A tyrosine ends the chain of our target, an SCP domain-containing protein from Poales. It belongs to a site that mixes nonpolar side chains with positively charged arginines and lysines, and an 82-residue minibinder lays its β-strands across that surface. Every structure and outcome here is computed, and none rests on a binding measurement.

Target sequence: MHSPSGRPYGENLFGGTGSSWSARDAVKSWVDEKQYYNYGSNSCAEGKECGHYTQVVWRNTKTIGCARNICNNGGIFIICSYNPPGNFIGERPY

Starting binder: DIEKIKDILKGFDFKIIDEEEDDDGRGVVIAESKDGDILVVATLYDKNEAGFMVAKDDKIYMIAPIEVKDAKEAFEKLYKKL

Here is the predicted structure of the unmutated complex.
């Protein structure tokens, strides 16, 4: 997550081998992090990542733009940009 | 409240696969279409305001936070584009 660095957008990244991965697959991967996220404590299970999920549900974010690219090796790379960015340290996503 | 959001999604034949709500009425509902090709993340920001992220194939759609009383119509308009 790059939001605290003053960038104009938040970003969620997804990469996969092969060409069959979709934007739906990316979002599913990101929201699956909810299983590790504790809303009450605003914390993530040790050794896990939750920042993709918290950006997906970030209250202040109003728009999203996504791009899918096929890498030279045939894999895919999906990036979604969130404006305004989320995931400010110490803030709850909602 | 979360039940209104769940009722909207079920009315379009979505299956609720996860949900969470706190004592203040904030929460999240995650749902899939019956064939699994559409994923919905609905976030309830308080009793009266919700937003949606909807993913189908290579397209992702967002309904920015709106009042819950307007959510059914907004979701219906989006659903017709899917």
């Amino acid at each position: 997550m790059h939001s605290p660095s003053g960038r104009p957008y938040g970003e969620n990244l997804f990469g996969g081998t092969g060409s069959s991965w979709s934007a739906r697959d990316a979002v599913k991967s990101w929201v699956d992090e909810k299983q590790y996220y504790n809303y009450g404590s605003n914390s993530c299970a040790e050794g896990k990542e939750c920042g993709h999920y918290t950006q997906v549900v970030w209250r202040n974010t109003k728009t999203i733009g996504c791009a899918r690219n096929i890498c030279n090796n045939g894999g895919i790379f999906i990036i979604c940009s969130y404006n305004p960015p989320g995931n400010f340290i110490g803030e709850r996503p909602y | 409240d979360i039940e209104k959001i769940k009722d909207i999604l079920k009315g379009f034949d979505f299956k609720i696969i996860d949900e969470e709500e706190d004592d203040d009425g904030r929460g999240v509902v995650i749902a899939e279409s019956k064939d699994g090709d559409i994923l919905v993340v609905a976030t309830l920001y308080d009793k009266n305001e919700a937003g949606f992220m909807v993913a189908k194939d290579d397209k992702i759609y967002m309904i920015a936070p709106i009042e819950v009383k307007d959510a059914k119509e907004a979701f219906e308009k989006l659903y017709k584009k899917l």

That last tyrosine is Tyr94, and the binder meets it with Arg26, Val28, Thr43 and Tyr45. Elsewhere, nonpolar binder residues cover the target's Val27, Val31 and Val56, while acidic ones pair with its Arg24, Lys34, Arg59 and Arg68. Each round makes a mutation in the best binder so far, called the reference.

## Round 1: Y45F

What happens when Y45F removes a hydroxyl from the binder's third strand?

Result: Predicted affinity is about the same, so Tyr45 stays. Phenylalanine rests against the target's Arg59 and Tyr94 as tyrosine does, suggesting that the hydroxyl adds little.

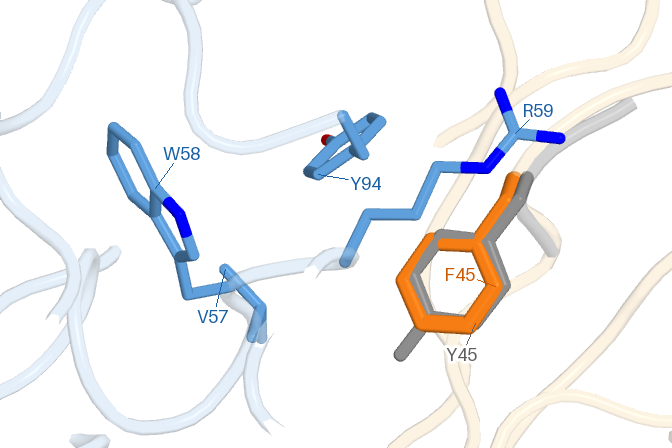
Y45F, with the old side chain gray, the new one orange, and target Val57, Trp58, Arg59 and Tyr94 blue. These views use one predicted model apiece and draw its polar contacts as dashes; the text follows the consensus of the predictions, so the two can differ.

## Round 2: P65E

How does P65E, an acid in place of a loop proline, fare?

Result: Predicted affinity increases, and this design becomes the reference. Proline only leans on the target's Arg59. Glutamate keeps that contact and adds salt bridges to target Arg59 and Lys62, although binder Asp22 leaves target Tyr39. The gain could come from the charge pairing or from freeing the backbone of proline's ring.

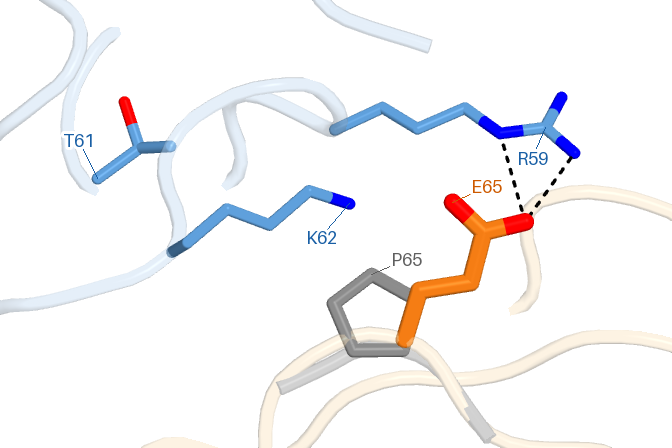
P65E beside target Arg59, Thr61 and Lys62.

## Round 3: Y45L

What does Y45L do by trading an aromatic ring for a branched hydrocarbon?

Result: Predicted binding is weaker, and the mutation is dropped. Leucine reaches the target's Arg59 but not its Tyr94. Binder Thr43 also loses Tyr94, and binder Asp46 loses a salt bridge to Arg59. Being hydrophobic seems insufficient here.

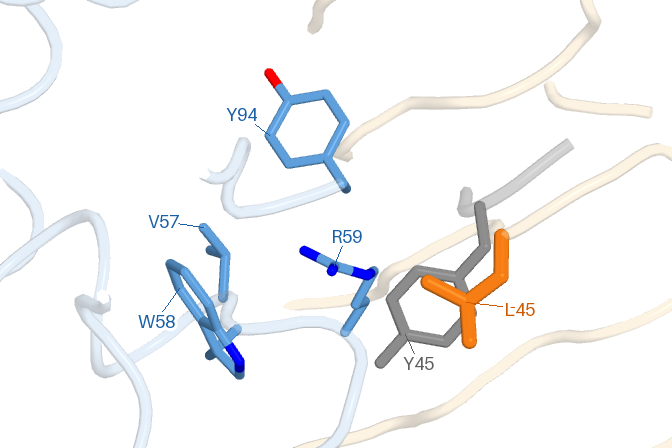
Y45L near target Arg59 and Tyr94.

## Round 4: D57E

Does lengthening a loop acid with D57E matter?

Result: Predicted binding holds steady, and Asp57 remains. Either residue hydrogen-bonds to the target's Ala23 and Arg24 backbone to backbone, an arrangement that a longer side chain need not disturb.

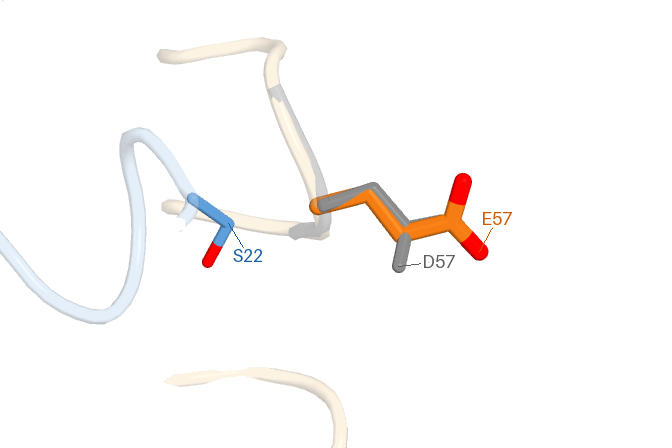
D57E next to target Ser22.

## Round 5: D57L

What if D57L makes the same position nonpolar?

Result: Predicted affinity decreases, so the reference stands. Leucine keeps the backbone bond to target Ala23 but loses the one to Arg24, and binder Asp58 loses its own hydrogen bond to Ala23. An acidic side chain at 57 may help the loop hold its shape.

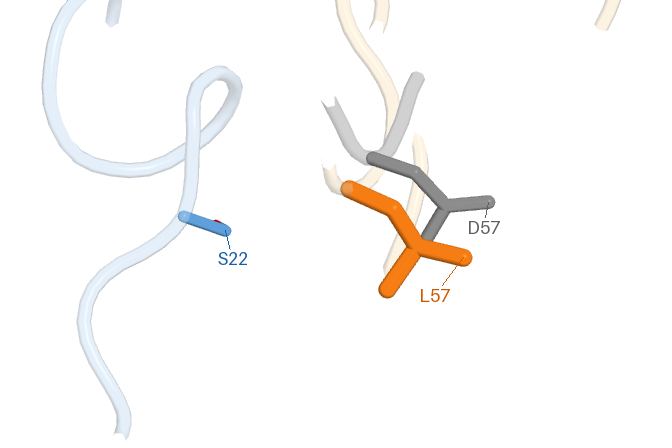
D57L next to target Ser22.

## Round 6: G27E

How does the binder's second strand respond when G27E gives it a new side chain?

Result: The mutant has weaker predicted binding and is set aside. Glycine grazes the target's Tyr94, whereas glutamate finds no lasting partner. Binder Val28 gains contacts with target Lys34 and Val57, but binder Thr43 loses both Val57 and Tyr94, as though the sheet has shifted.

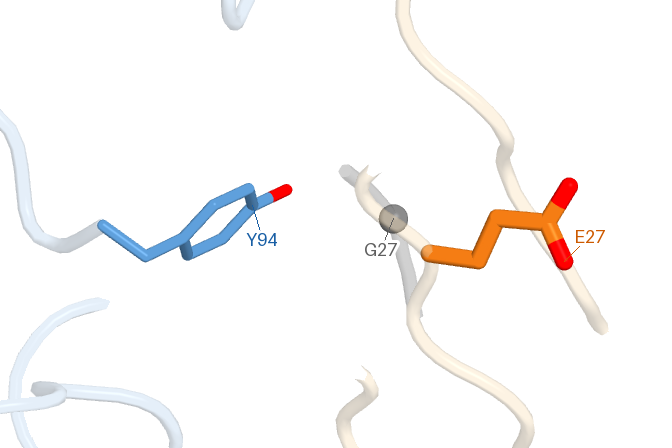
G27E with target Tyr94.

## Round 7: E65Y

What comes of E65Y, which puts an aromatic ring in the loop?

Result: Predicted affinity decreases, and Glu65 is kept. Tyrosine lies against target Arg59 and Lys62 and hydrogen-bonds to target Asn60 and the Arg59 backbone, but cannot form glutamate's salt bridges. Meanwhile, binder Thr43, Tyr45 and Asp46 lose their links to target Val57, Tyr94 and Arg59, respectively. Accommodating the ring may unsettle this neighboring patch.

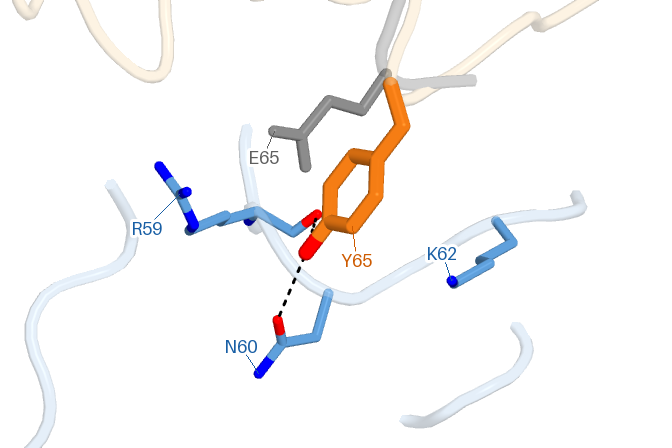
E65Y among target Arg59, Asn60 and Lys62.

## Round 8: D58A

What is the effect of D58A, which trims a loop aspartate to a methyl group?

Result: Binding is predicted to be weaker, so Asp58 stays. Aspartate forms a salt bridge with target Arg68 and a hydrogen bond to the backbone of target Ala23. Alanine can make neither and only brushes Ala23, which probably explains the loss.

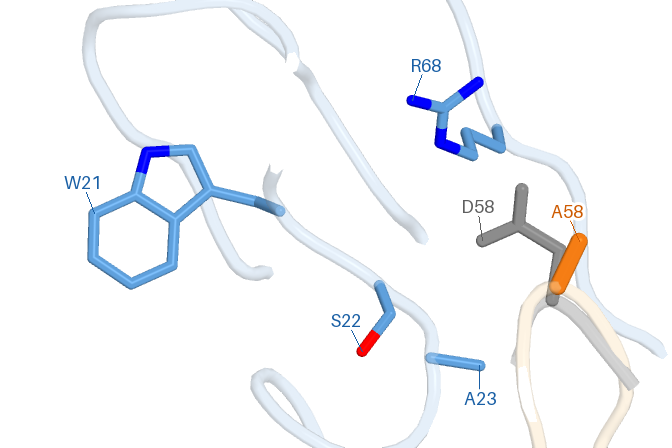
D58A with target Trp21, Ser22, Ala23 and Arg68.

## Round 9: Y45F

How does Y45F behave now that the binder carries Glu65?

Result: Again, predicted affinity is essentially unchanged, and tyrosine is retained. Phenylalanine preserves the packing against target Arg59 and Tyr94. Its backbone also hydrogen-bonds to Arg59, with no evident benefit.

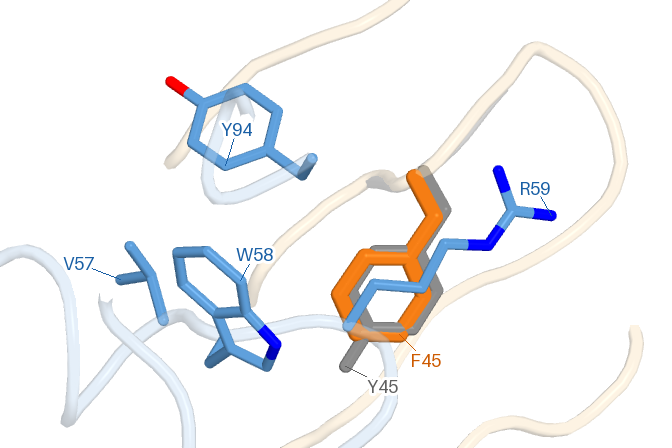
Y45F near target Arg59 and Tyr94.

## Round 10: Y45N

What about Y45N, which offers a small polar amide instead?

Result: Predicted binding weakens, and the mutation is discarded. Asparagine hardly reaches target Arg59 and misses Tyr94. As with leucine, binder Thr43 and Asp46 lose their links to those two residues, so the ring appears to support its neighbors.

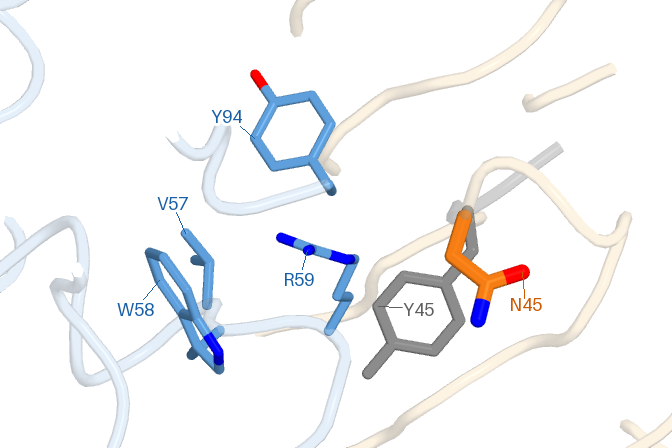
Y45N facing target Arg59 and Tyr94.

## Round 11: L39S

What follows when L39S makes a third-strand side chain small and polar?

Result: There is no clear change in predicted affinity, and Leu39 remains. Leucine spans the target's Arg24, Val27 and Lys28, while serine contacts only Arg24 but hydrogen-bonds to it. That bond and a new salt bridge from binder Glu32 to Lys28 may offset the lost packing.

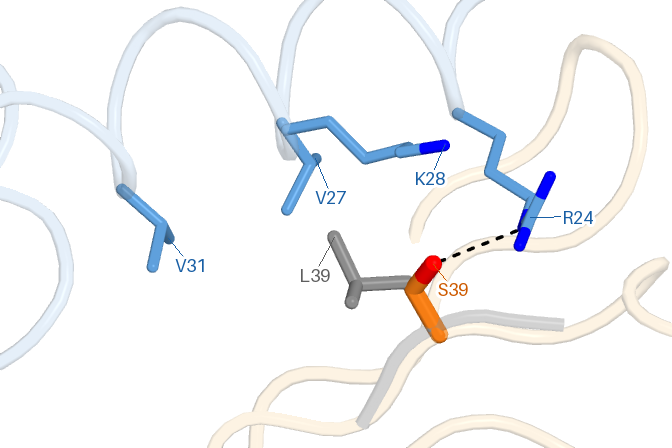
L39S opposite target Arg24, Val27, Lys28 and Val31.

## Round 12: G27T

Threonine is common in β-strands, so how does G27T do?

Result: Predicted affinity decreases, leaving glycine in place. Threonine lacks even glycine's faint contact with target Tyr94. Binder Val28 again gains target Lys34 and Val57 while binder Thr43 loses Tyr94. Similar changes from a charged and a neutral residue suggest that this spot depends on glycine's small size or flexibility.

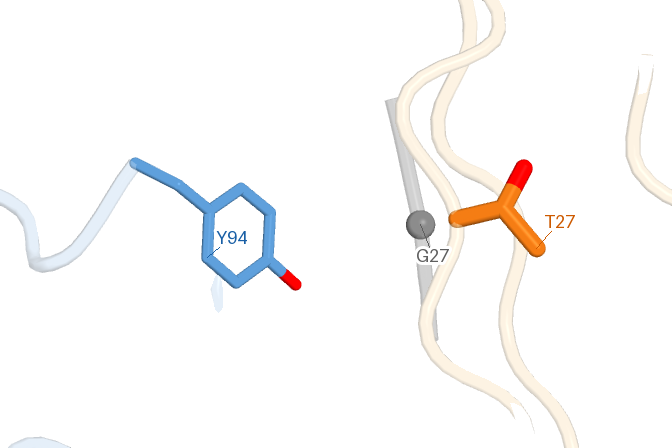
G27T with target Tyr94.

## Round 13: E49K

Does reversing a fourth-strand charge with E49K make a difference?

Result: Predicted binding is much the same, and Glu49 stays. In this reference, the glutamate only skims target Arg59. Lysine brings a like charge near that arginine, and binder Glu65 loses its salt bridge to target Lys62. The contacts do not explain why this costs so little.

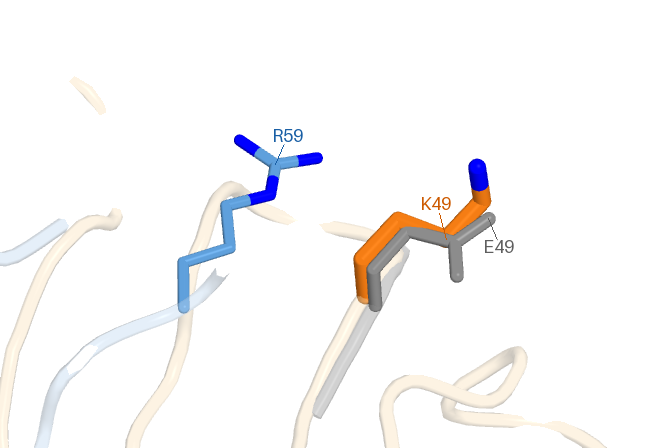
E49K beside target Arg59.

## Round 14: A55H

What happens when A55H places a ring on the fourth strand?

Result: Weaker predicted binding keeps alanine in the reference. Histidine touches the same target residues, Arg24 and Val27, but binder Asp57 loses its backbone bond to target Ala23, and binder Ile60 also loses Ala23. The larger side chain may wedge the surfaces apart.

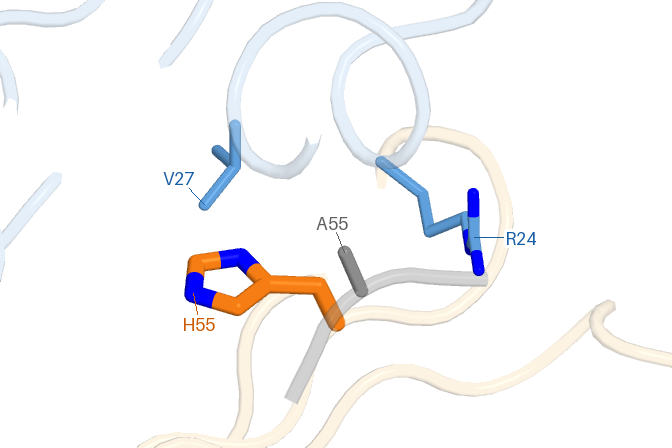
A55H against target Arg24 and Val27.

## Round 15: I60V

What does I60V do by removing one carbon from a fifth-strand side chain?

Result: Predicted binding is stronger, and Val60 joins Glu65 in the new reference. Isoleucine contacts the target's Ala23, Val27 and Cys66. Valine keeps the latter two and exchanges Ala23 for target Ile64. It is still nonpolar and well suited to a strand, and its shorter shape may fit this patch more closely.

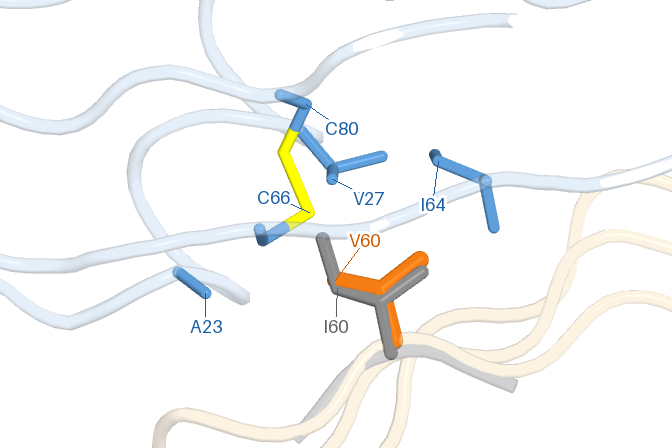
I60V among target Ala23, Val27, Ile64, Cys66 and Cys80.

## Round 16: E20D

Does a shorter acid on the first strand, E20D, change anything?

Result: Predicted affinity stays level, so Glu20 is kept. Both acids form a salt bridge with the target's Lys34, which is presumably flexible enough to meet either length.

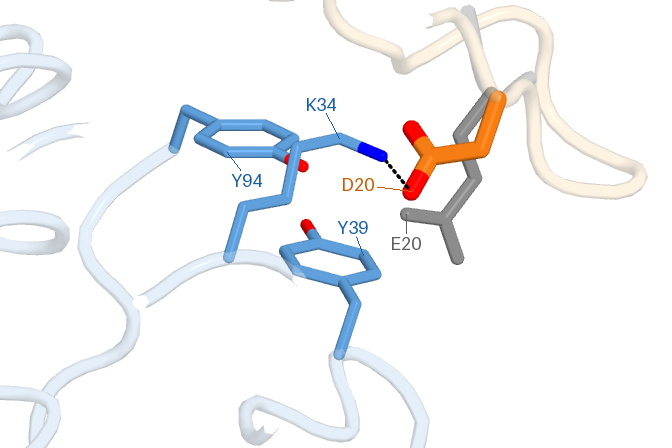
E20D with target Lys34, Tyr39 and Tyr94.

## Round 17: E65A

What happens when E65A takes the charge off position 65?

Result: Predicted binding is about as strong as before, and Glu65 remains. Alanine gives up the salt bridges to target Arg59 and Lys62 and scarcely touches the lysine. The gain in round 2 may therefore owe more to removing proline than to adding charge, though the binder now also carries Val60.

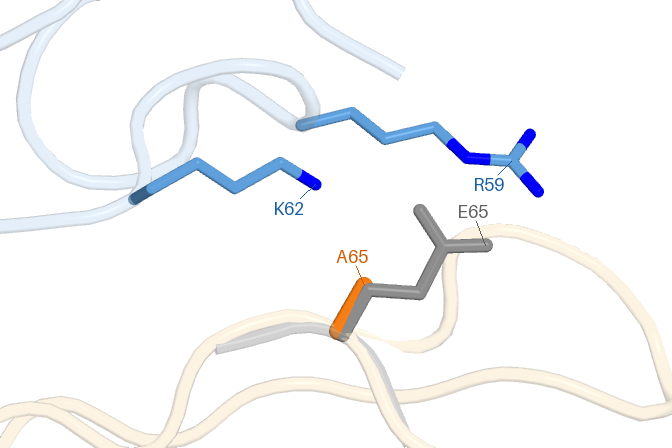
E65A beside target Arg59 and Lys62.

## Round 18: Y45Q

How does Y45Q, with a longer amide than asparagine, perform?

Result: Predicted affinity decreases, and Tyr45 holds its place. Glutamine lies against target Arg59 without reaching Tyr94. Binder Thr43 loses Tyr94 too, and binder Asp46 and Glu49 lose the salt bridges they make to Arg59 in this reference. The missing ring is again the likely cause.

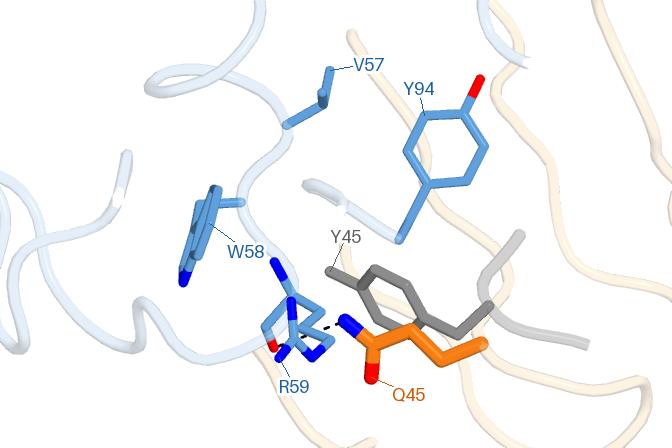
Y45Q near target Arg59 and Tyr94.

## Round 19: E32D

What is the effect of shortening a second-strand acid with E32D?

Result: Predicted affinity shows no real change, and Glu32 stays. Aspartate maintains the salt bridge to target Arg24, so either length appears to serve.

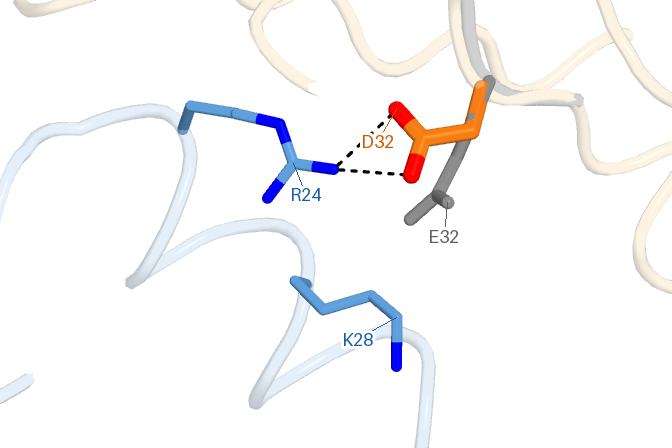
E32D beside target Arg24 and Lys28.

## What the target wants

The best design is the round 15 reference, I60V/P65E, whose predicted binding is far stronger than that of the starting binder. Its interface is modelled with confidence.

Final binder: DIEKIKDILKGFDFKIIDEEEDDDGRGVVIAESKDGDILVVATLYDKNEAGFMVAKDDKVYMIAEIEVKDAKEAFEKLYKKL

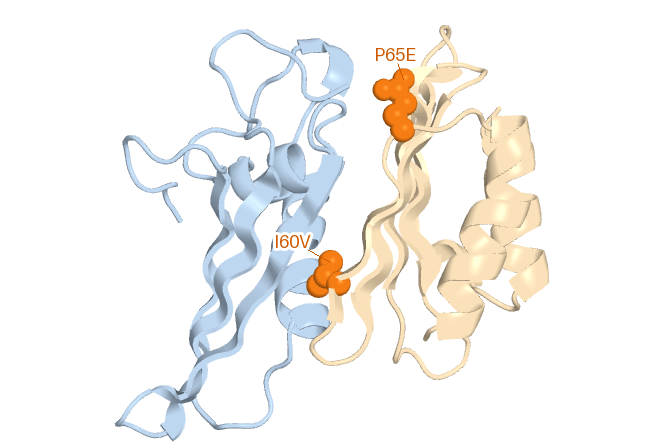
The final complex, with the target pale blue, the binder pale orange and the I60V/P65E side chains as orange spheres.

The predictions favor an aromatic ring at binder position 45, spanning the target's Arg59 and Tyr94, with binder Thr43 also resting on Tyr94. Tyrosine and phenylalanine both serve at 45, while leucine, asparagine and glutamine lower predicted affinity. Nearby, binder position 27 does best as glycine.

Around the target's Val27, they favor compact nonpolar residues on the binder: valine over isoleucine at 60, and alanine over histidine at 55. The loop between them does best with an acid of either length at 57, where the backbone pairs with target Ala23 and Arg24, and with Asp58 reaching target Arg68.

Binder position 65 accepts glutamate or alanine, with proline and tyrosine less favored. Other binder positions look forgiving: 20 and 32 take either acid, 39 takes serine, and 49 even takes lysine. Not every salt bridge, then, matters to predicted affinity. The changes to avoid are removing the ring at 45 or the acids at 57 and 58, and adding bulk at 27, 55 or 65.